# Designing a minibinder against a Shewanella thioester dehydrase

The site on this Shewanella thioester dehydrase poses a mixed chemical problem. Nonpolar side chains lie beside charged ones and beside backbone groups open to hydrogen bonding. A binder must cover the greasy surface without stripping water from polar atoms and leaving them unpaired.

Target sequence: MIESQLPRVLERQVEEQQVRLLLALDAGLPFFQGHFPAQPVLPGVAQLDWAIRFGCDYFGYDAEVATLEVLKFQQLMLPDTKIELLLNNQPGQNKFSFSYQLGDSRFASGRVLLAKGEH

Starting sequence of the 72-residue binder: NNPEDKEFRQSLTKKAKEFFEKLIEEFKKTKKGSKRWEEIRDEALDVLYLLKAEKGIDEKTFEKYLNLLMNN

Modelled complex:
């Protein structure tokens, strides 16, 4: 059983310095097990895990984080929903931002400084 | 059941804790009631709850920081 299983990507728009993914938060994802039995929610660490893995893969970074910045967790991310993940690279600065959103609703966001340069 | 993924998540929790500790230091130096003070408090509270959920902070330390942020 893989505890950090990535979500299904339903749609993707990939540009050189920007990526937009529509994610399916399947209730069967292991992150919903035991967190919390009365109201399953996606843990903040899983939100970080996904954003960093996707961002590093698309922008060409090793997934070794130097610093996390400007972390916000504004709304709960629930099972069996869809959510958009926006990734914006700042090339040459070893940095990208992420935002989980749907329409005008903001769920979580932050900025990631990678320990090593891109490519 | 993947040890590398568990280690990665633990490393992220550690980095979030470092961010939190920097926010606490800035919070202590920021004028109470200012806009920046409120922003730091809100950001620190978000991360404090992440750390609690990931067992990155024990109950006694969690309550201490919660009191600092809410009663200061």
């Amino acid at each position: 059983m893989i505890e950090s299983q990535l979500p299904r990507v339903l749609e993707r728009q990939v540009e050189e310095q920007q990526v937009r993914l529509l994610l399916a938060l399947d209730a069967g994802l292991p992150f919903f097990q035991g967190h919390f039995p009365a109201q399953p929610v996606l843990p903040g660490v899983a939100q970080l895990d996904w954003a960093i893995r996707f961002g590093c893969d698309y922008f060409g970074y090793d997934a070794e984080v130097a610093t996390l910045e400007v972390l916000k967790f504004q709304q709960l991310m629930l099972p069996d929903t869809k959510i958009e993940l926006l990734l914006n690279n700042q090339p040459g600065q070893n940095k990208f931002s992420f935002s989980y959103q749907l329409g005008d609703s903001r769920f979580a966001s932050g900025r990631v400084l990678l320990a090593k340069g891109e490519h | 059941n993947n040890p590398e993924d568990k280690e990665f998540r633990q490393s992220l929790t550690k980095k979030a804790k470092e961010f939190f500790e920097k926010l606490i230091e800035e919070f202590k130096k920021t004028k109470k009631g200012s806009k920046r003070w409120e922003e730091i408090r809100d950001e620190a509270l978000d991360v404090l709850y992440l750390l609690k959920a990931e067992k990155g902070i024990d109950e006694k330390t969690f309550e201490k920081y919660l009191n600092l942020l809410m009663n200061n």

Every structure and binding outcome discussed here is a computational prediction, not a measurement.

The binder meets the site with two helices. The first lies across target Val45, Leu48, Asp49, Ile52 and Arg53 and reaches the stretch from Val65 to Leu71, while the second faces target Gly44, Val45, Leu71 and Phe73. Mutations always refer to the binder, and each mutant is compared with the parent sequence, the best design so far.

## 1. Asn2→Asp and Glu54→Val

Asn2, in the binder's opening loop, has no steady partner, while Glu54 on the second helix rests against target Val45. The pair is predicted to be very harmful, and the mutant cannot be placed with confidence. Valine may be too short to replace glutamate here, though the added charge at position 2 could also matter.

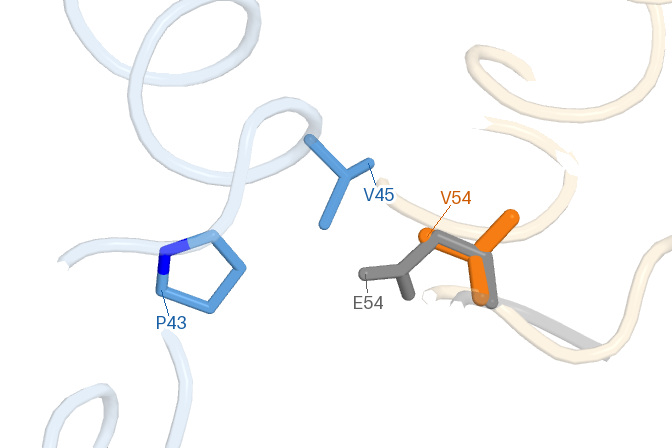
Glu54→Val overlaid on the parent's pose near target Pro43 and Val45, with the old side chain gray, the new one orange and target residues blue. Here and below, any dashes link polar atoms that lie close in one sampled model; the text counts only contacts that most of the models share.

## 2. Asp5→Gln and Leu12→Thr

On the first helix, Asp5 forms a salt bridge with target Arg53, and Leu12 lies against target Leu48, Asp49 and Ile52. This mutant ranks far worse and has no reliable binding geometry. Glutamine removes the bridge's negative charge, and threonine brings a hydroxyl to a largely greasy patch. Either could explain the loss.

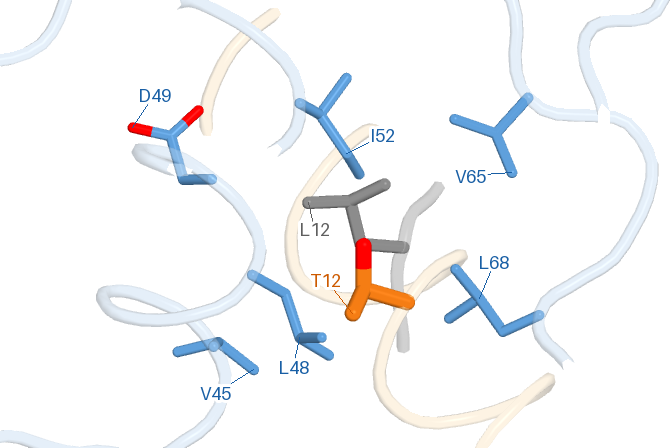
Leu12→Thr among target Val45, Leu48, Asp49 and Ile52.

## 3. Arg9→Lys and Glu54→His

Arg9 on the first helix touches target Phe31 and Val45, and Glu54 shares Val45. The result is a large predicted loss, with the binder's placement uncertain. Lysine keeps the charge but lacks arginine's flat guanidinium group, so shape may matter, unless histidine is responsible.

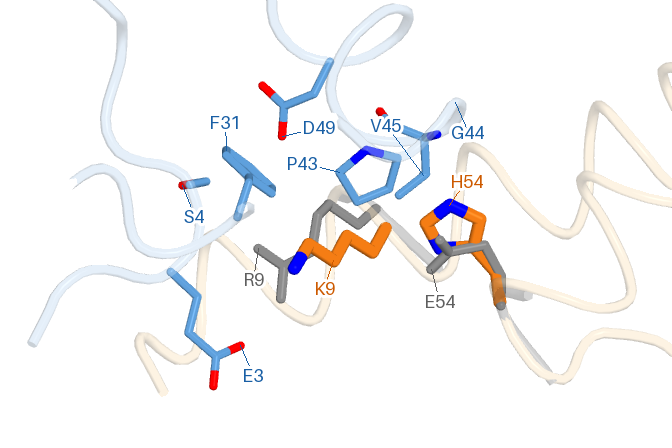
Arg9→Lys and Glu54→His overlaid on the parent's pose near target Phe31, Gly44 and Val45.

## 4. Arg9→Leu and Asp46→Glu

Arg9 covers target Phe31 and Val45. Asp46, on the second helix, touches target Phe73 and hydrogen-bonds to its backbone. Together the mutations are predicted to be strongly deleterious, and no dependable complex emerges. Leucine has less reach than arginine, while glutamate's extra methylene may misplace the carboxylate.

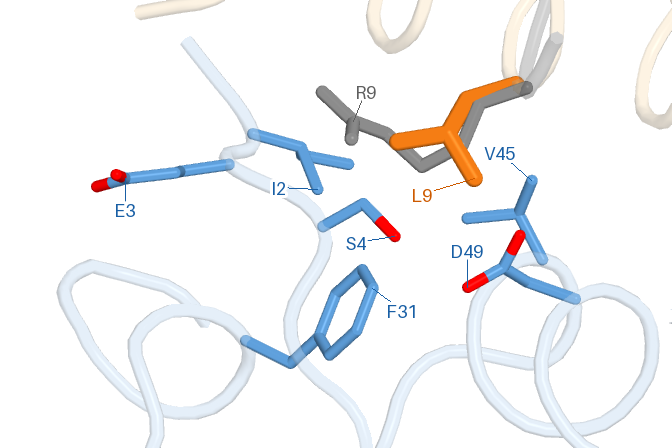
Arg9→Leu near target Phe31, Val45 and Asp49.

## 5. Asn1→Tyr and Arg9→Asn

Asn1 only grazes target Ile2, whereas Arg9 lies against target Phe31 and Val45. The mutant ranks far below its parent.

Tyr1 settles against target Phe31, Val45, Ala46, Asp49 and Trp50, with backbone hydrogen bonds involving target Ser4, Gln5 and Asp49. Asn9 just brushes Val45. Binder Phe8 loses target Ile52 and Arg53, and binder Asp46 loses its bond to target Phe73. The new terminal contacts apparently cannot compensate for those given up along the helices.

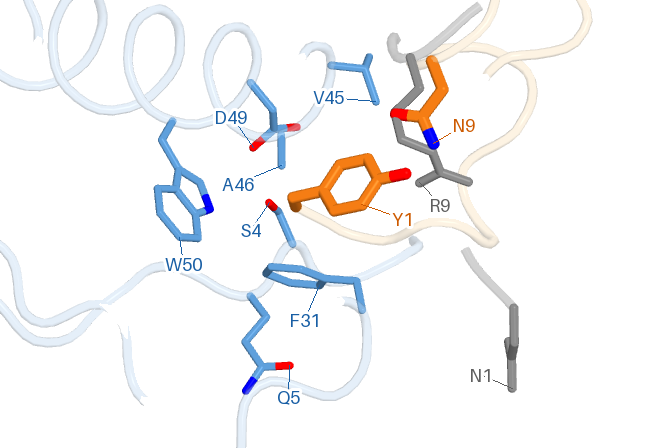
Asn1→Tyr and Arg9→Asn near target Phe31, Val45, Asp49 and Trp50, with the parent overlaid on the new pose.

## 6. Phe8→Tyr and Leu50→Lys

Phe8, on the first helix, nestles among target Asp49, Ile52, Arg53 and Ala63. Leu50, on the second, covers target Gly44 and Phe73. A large loss is predicted, with no trustworthy placement. Both mutations add polar groups to nonpolar side chains, and burying either could be costly.

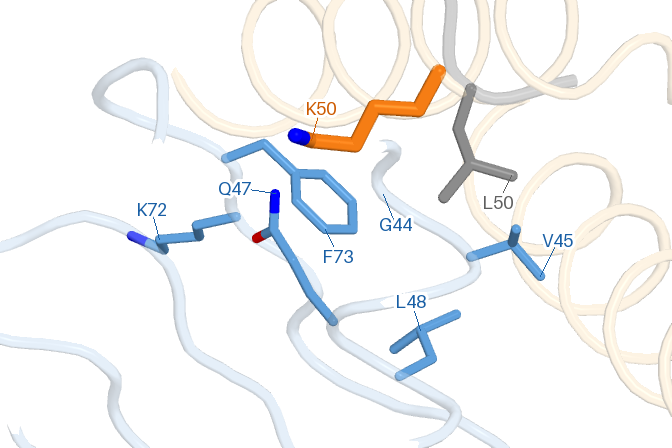
Leu50→Lys overlaid on the parent's pose near target Gly44, Leu48 and Phe73.

## 7. Asn1→Val and Lys22→Leu

Both positions are peripheral: Asn1 skims target Ile2, and Lys22 on the first helix skims target Thr67. The combination is predicted to be very harmful, leaving the complex ill-defined. Such faint original contacts do not explain the result.

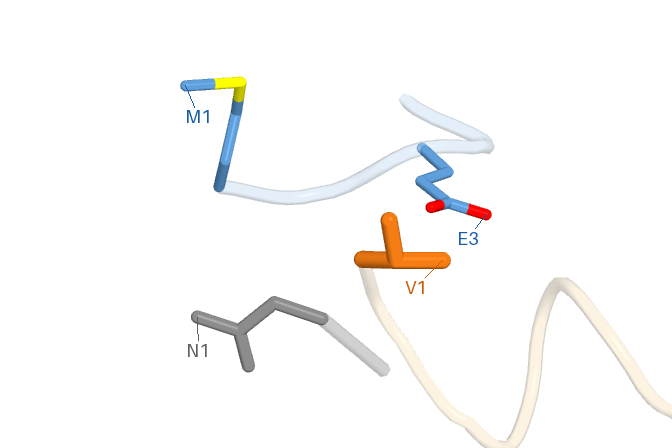
Asn1→Val overlaid on the parent's pose near target Met1 and Glu3.

## 8. Arg9→Gly and Asp46→Gly

These mutations remove the side chains that meet target Phe31 and Val45 (Arg9) and target Phe73 (Asp46). The mutant ranks far worse and cannot be positioned reliably. Besides deleting contacts, glycine makes the backbone more flexible and may weaken both helices.

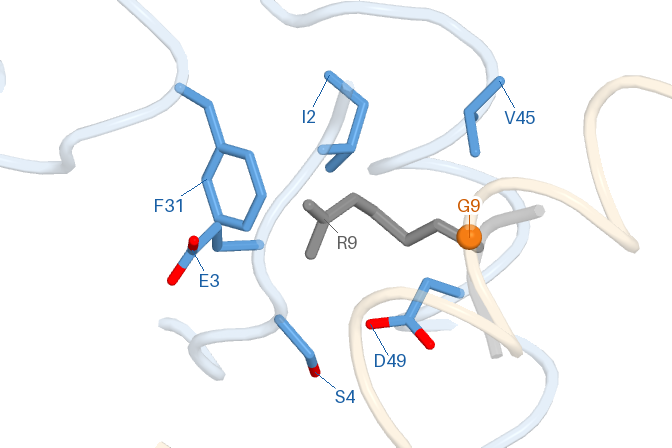
Arg9→Gly near target Phe31 and Val45.

## 9. Asp5→Glu and Glu18→Val

Asp5 pairs with target Arg53, while Glu18, farther along the same helix, brushes target Ala66. The prediction is a large loss, without a convincing bound arrangement. Glutamate preserves the charge, so the salt bridge may depend on length too. Alternatively, valine, a poor helix former, may be the problem.

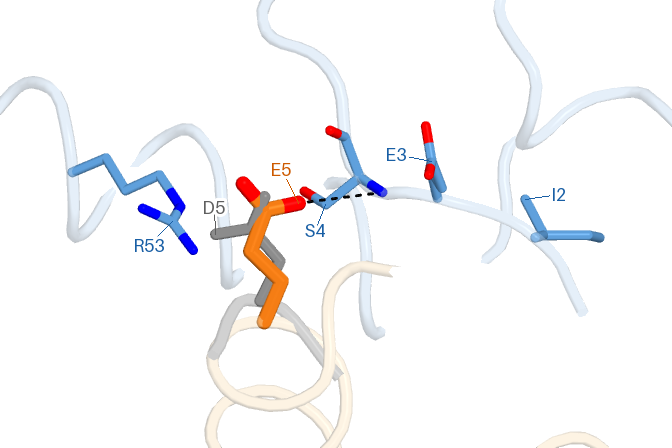
Asp5→Glu near target Ser4 and Arg53.

## 10. Leu12→Val and Val47→Ile

Leu12 contacts target Leu48, Asp49 and Ile52, and Val47 on the second helix contacts target Leu71. These conservative changes are predicted to be strongly deleterious, and the binding mode becomes uncertain. Valine, like threonine earlier, may underfill position 12, while isoleucine may crowd position 47.

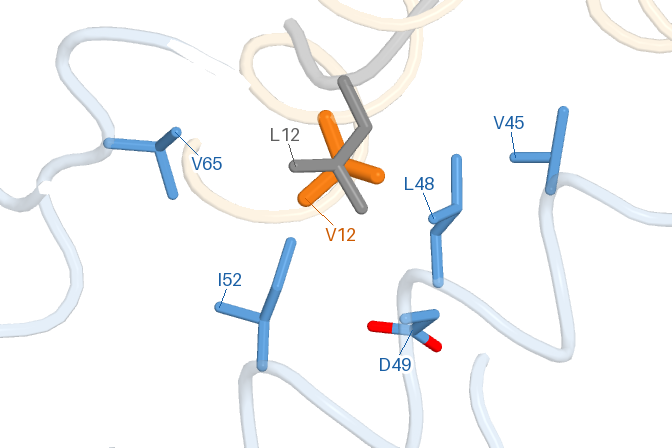
Leu12→Val among target Val45, Leu48, Asp49 and Ile52.

## 11. Phe8→Val and Glu54→Pro

Phe8 spans target Asp49, Ile52, Arg53 and Ala63, and Glu54 meets target Val45. This pair ranks much worse, with no credible placement. Valine cannot cover the area of an aromatic ring, and proline, lacking a backbone NH, may disrupt the second helix.

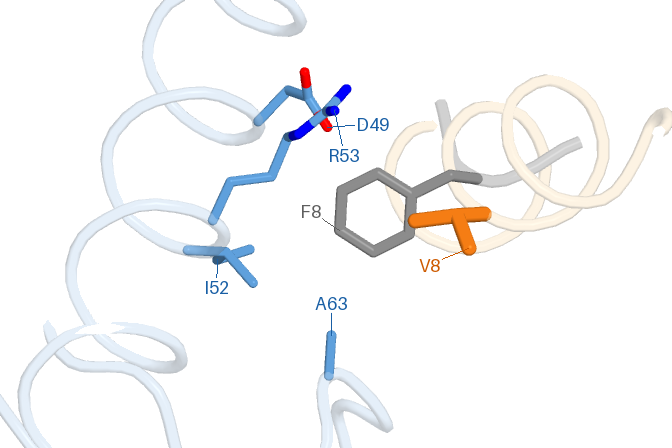
Phe8→Val near target Asp49, Ile52, Arg53 and Ala63.

## 12. Ser11→Met and Ala53→Glu

Ser11 on the first helix has no steady partner, and Ala53 on the second scarcely reaches target His35. The mutations are predicted to be beneficial, and this mutant becomes the parent sequence.

Met11 rests on target Val65, while Glu53 touches and hydrogen-bonds to His35. Binder Leu12 trades target Ile52 for Val45, binder Arg9 loses target Phe31, and binder Asp46 loses its bond to target Phe73. The gain plausibly comes from longer side chains reaching compatible partners, though their shares cannot be separated.

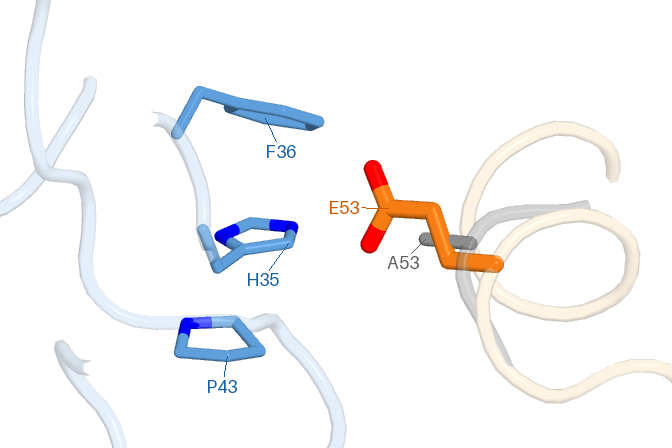
Ala53→Glu near target His35, Phe36 and Pro43.

## 13. Arg9→Ala and Glu18→Met

In the new parent, Arg9 touches target Val45 and Glu18 grazes target Ala66. A large predicted loss follows, and the complex is poorly defined. Both replacements favor helices, so lost reach or charge seems a likelier cause. Every Arg9 replacement so far has ranked far worse, though always alongside another mutation.

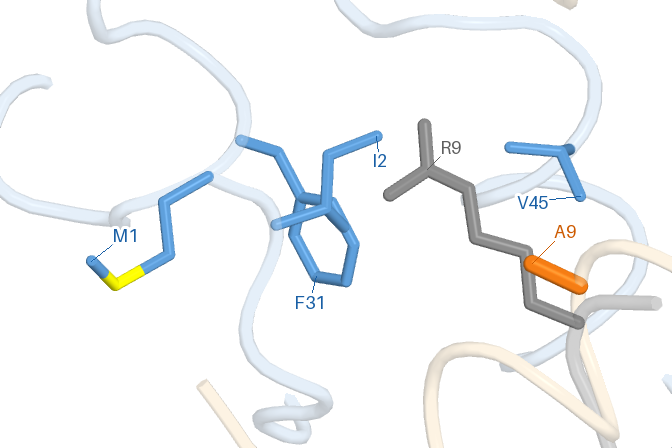
Arg9→Ala near target Phe31 and Val45.

## 14. Lys15→Trp and Ala16→Trp

Lys15 on the first helix lies along target Val65, Ala66 and Leu68 and hydrogen-bonds to the Ala66 backbone. Ala16 lightly touches Leu68. The double tryptophan is predicted to be very harmful, with no dependable pose. Adjacent bulky rings probably overcrowd this surface, and lysine's bonding amino group is gone.

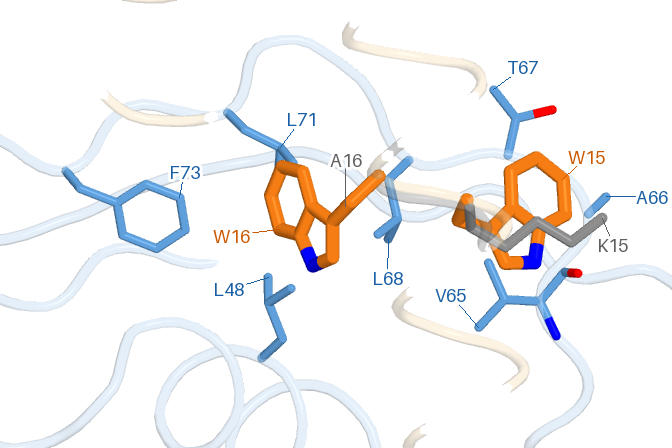
Lys15→Trp and Ala16→Trp overlaid on the parent's pose near target Val65, Ala66 and Leu68.

## 15. Asn1→Phe and Glu53→Thr

Asn1 makes glancing contact with target Ile2, and Glu53 hydrogen-bonds to target His35. The mutant ranks worse than its parent.

Phe1 finds target Ala63, and binder Asp5 loses contact with target Ser4. Thr53 still touches His35 but forms no hydrogen bond, which suggests that glutamate's reach and carboxylate are useful. Phe1 may also contribute, since every change tried at position 1 has accompanied a loss.

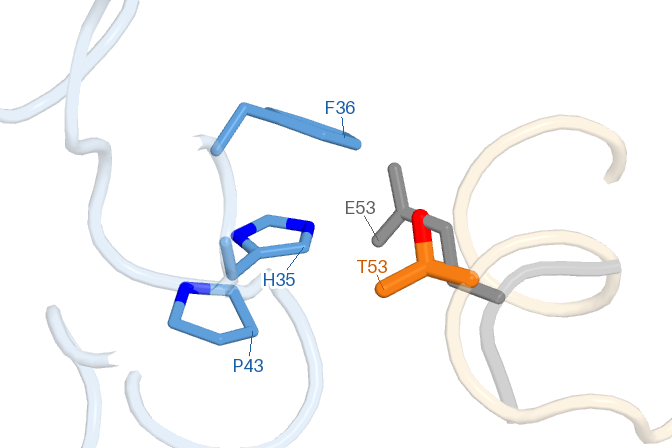
Glu53→Thr near target His35, Phe36 and Pro43.

## 16. Leu12→Ile and Phe19→Leu

Leu12 now lies against target Val45, Leu48 and Asp49. Phe19, on the same helix, covers target Glu69, Val70 and Leu71. The pair gives a predicted gain and is carried into the parent sequence.

Ile12 keeps leucine's partners and recovers target Ile52, while Leu19 sits against target Leu68 and Leu71. Binder Glu43, on the second helix, leaves target Lys72 to touch Val70 and hydrogen-bond to the backbone of Val70 and Leu71. Removing the ring may give Glu43 room. Isoleucine branches like valine and threonine but retains leucine's volume, suggesting that position 12 needs sufficient nonpolar bulk.

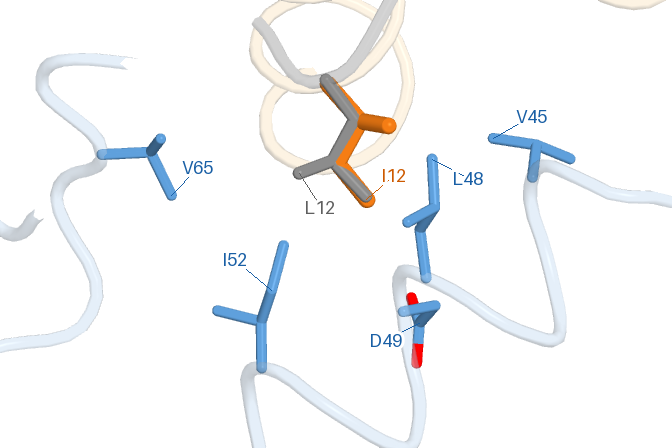
Leu12→Ile among target Val45, Leu48, Asp49 and Ile52.

## 17. Glu43→Ile and Val47→Met

Glu43 bonds to the backbone of target Val70 and Leu71, and Val47 rests against Leu71. This mutant ranks far worse, so the parent is retained.

The binder shifts. Ile43 contacts target Leu68, Val70 and Leu71 but its side chain cannot hydrogen-bond, and Met47 only skims nearby leucines. Binder Lys15 gains a salt bridge with target Asp49, but binder Asp5 loses its bridge to target Arg53, and binder Phe8 exchanges Asp49 and Ile52 for target Phe31. Losing the polar anchor or enlarging position 47 may push the helices out of register.

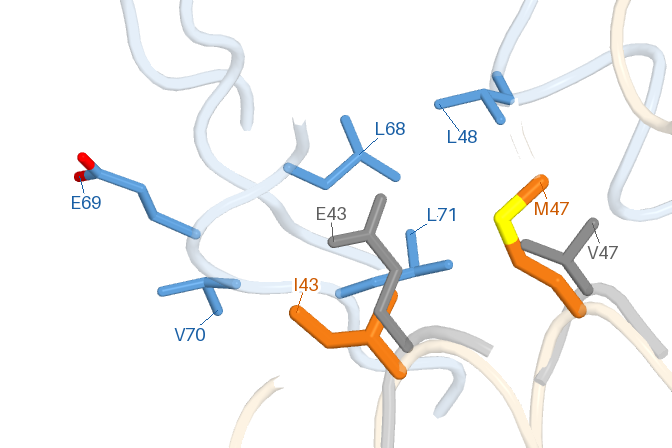
Glu43→Ile and Val47→Met near target Leu68, Val70 and Leu71, with the parent overlaid on the new pose.

## The best design and what this target wants

Mutant 16 is the best overall, combining Ser11→Met, Leu12→Ile, Phe19→Leu and Ala53→Glu. It ranks far better than the starting design and has a confidently predicted interface.

Final sequence: NNPEDKEFRQMITKKAKELFEKLIEEFKKTKKGSKRWEEIRDEALDVLYLLKEEKGIDEKTFEKYLNLLMNN

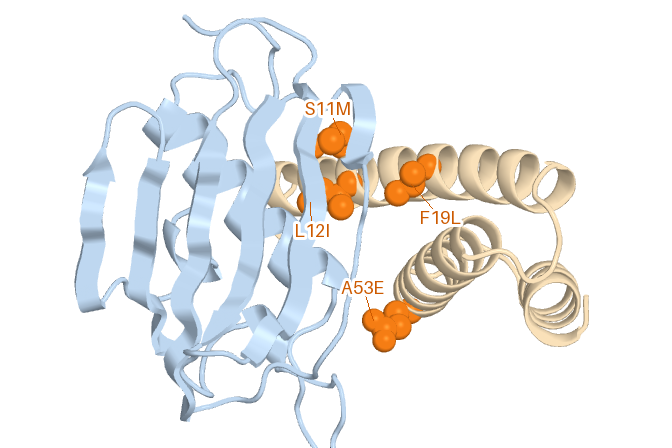
The final complex, with the target pale blue, the binder pale orange and side chains that differ from the start as orange spheres.

The predictions favor a closely fitted nonpolar center. On the binder's first helix, this means aromatic Phe8 against target Ile52, Met11 against Val65, Ile12 against Val45, Leu48 and Ile52, and Leu19 against Leu68 and Leu71. On the second, compact Val47 meets target Leu71, and Leu50 covers Gly44 and Phe73.

Around this center, they favor polar side chains of suitable length. Binder Asp5 pairs with target Arg53, and binder Glu53 with target His35. Binder Lys15, Glu43 and Asp46 hydrogen-bond to the target backbone at Ala66, Val70 and Leu71, and Phe73 respectively, the Asp46 bond being present again in the final model. The long side chains of binder Arg9 and Glu54 both rest on target Val45.

The predictions disfavor shrinking positions 8 or 12, enlarging 47, crowding 15 and 16, adding polarity at 8 or 50, placing glycine or proline in the helices, and making the amino terminus greasy. Replacing Asp5, Arg9, Glu43, Asp46 or Glu54 also looks risky. Because every mutant changes two residues, each of these preferences remains an inference.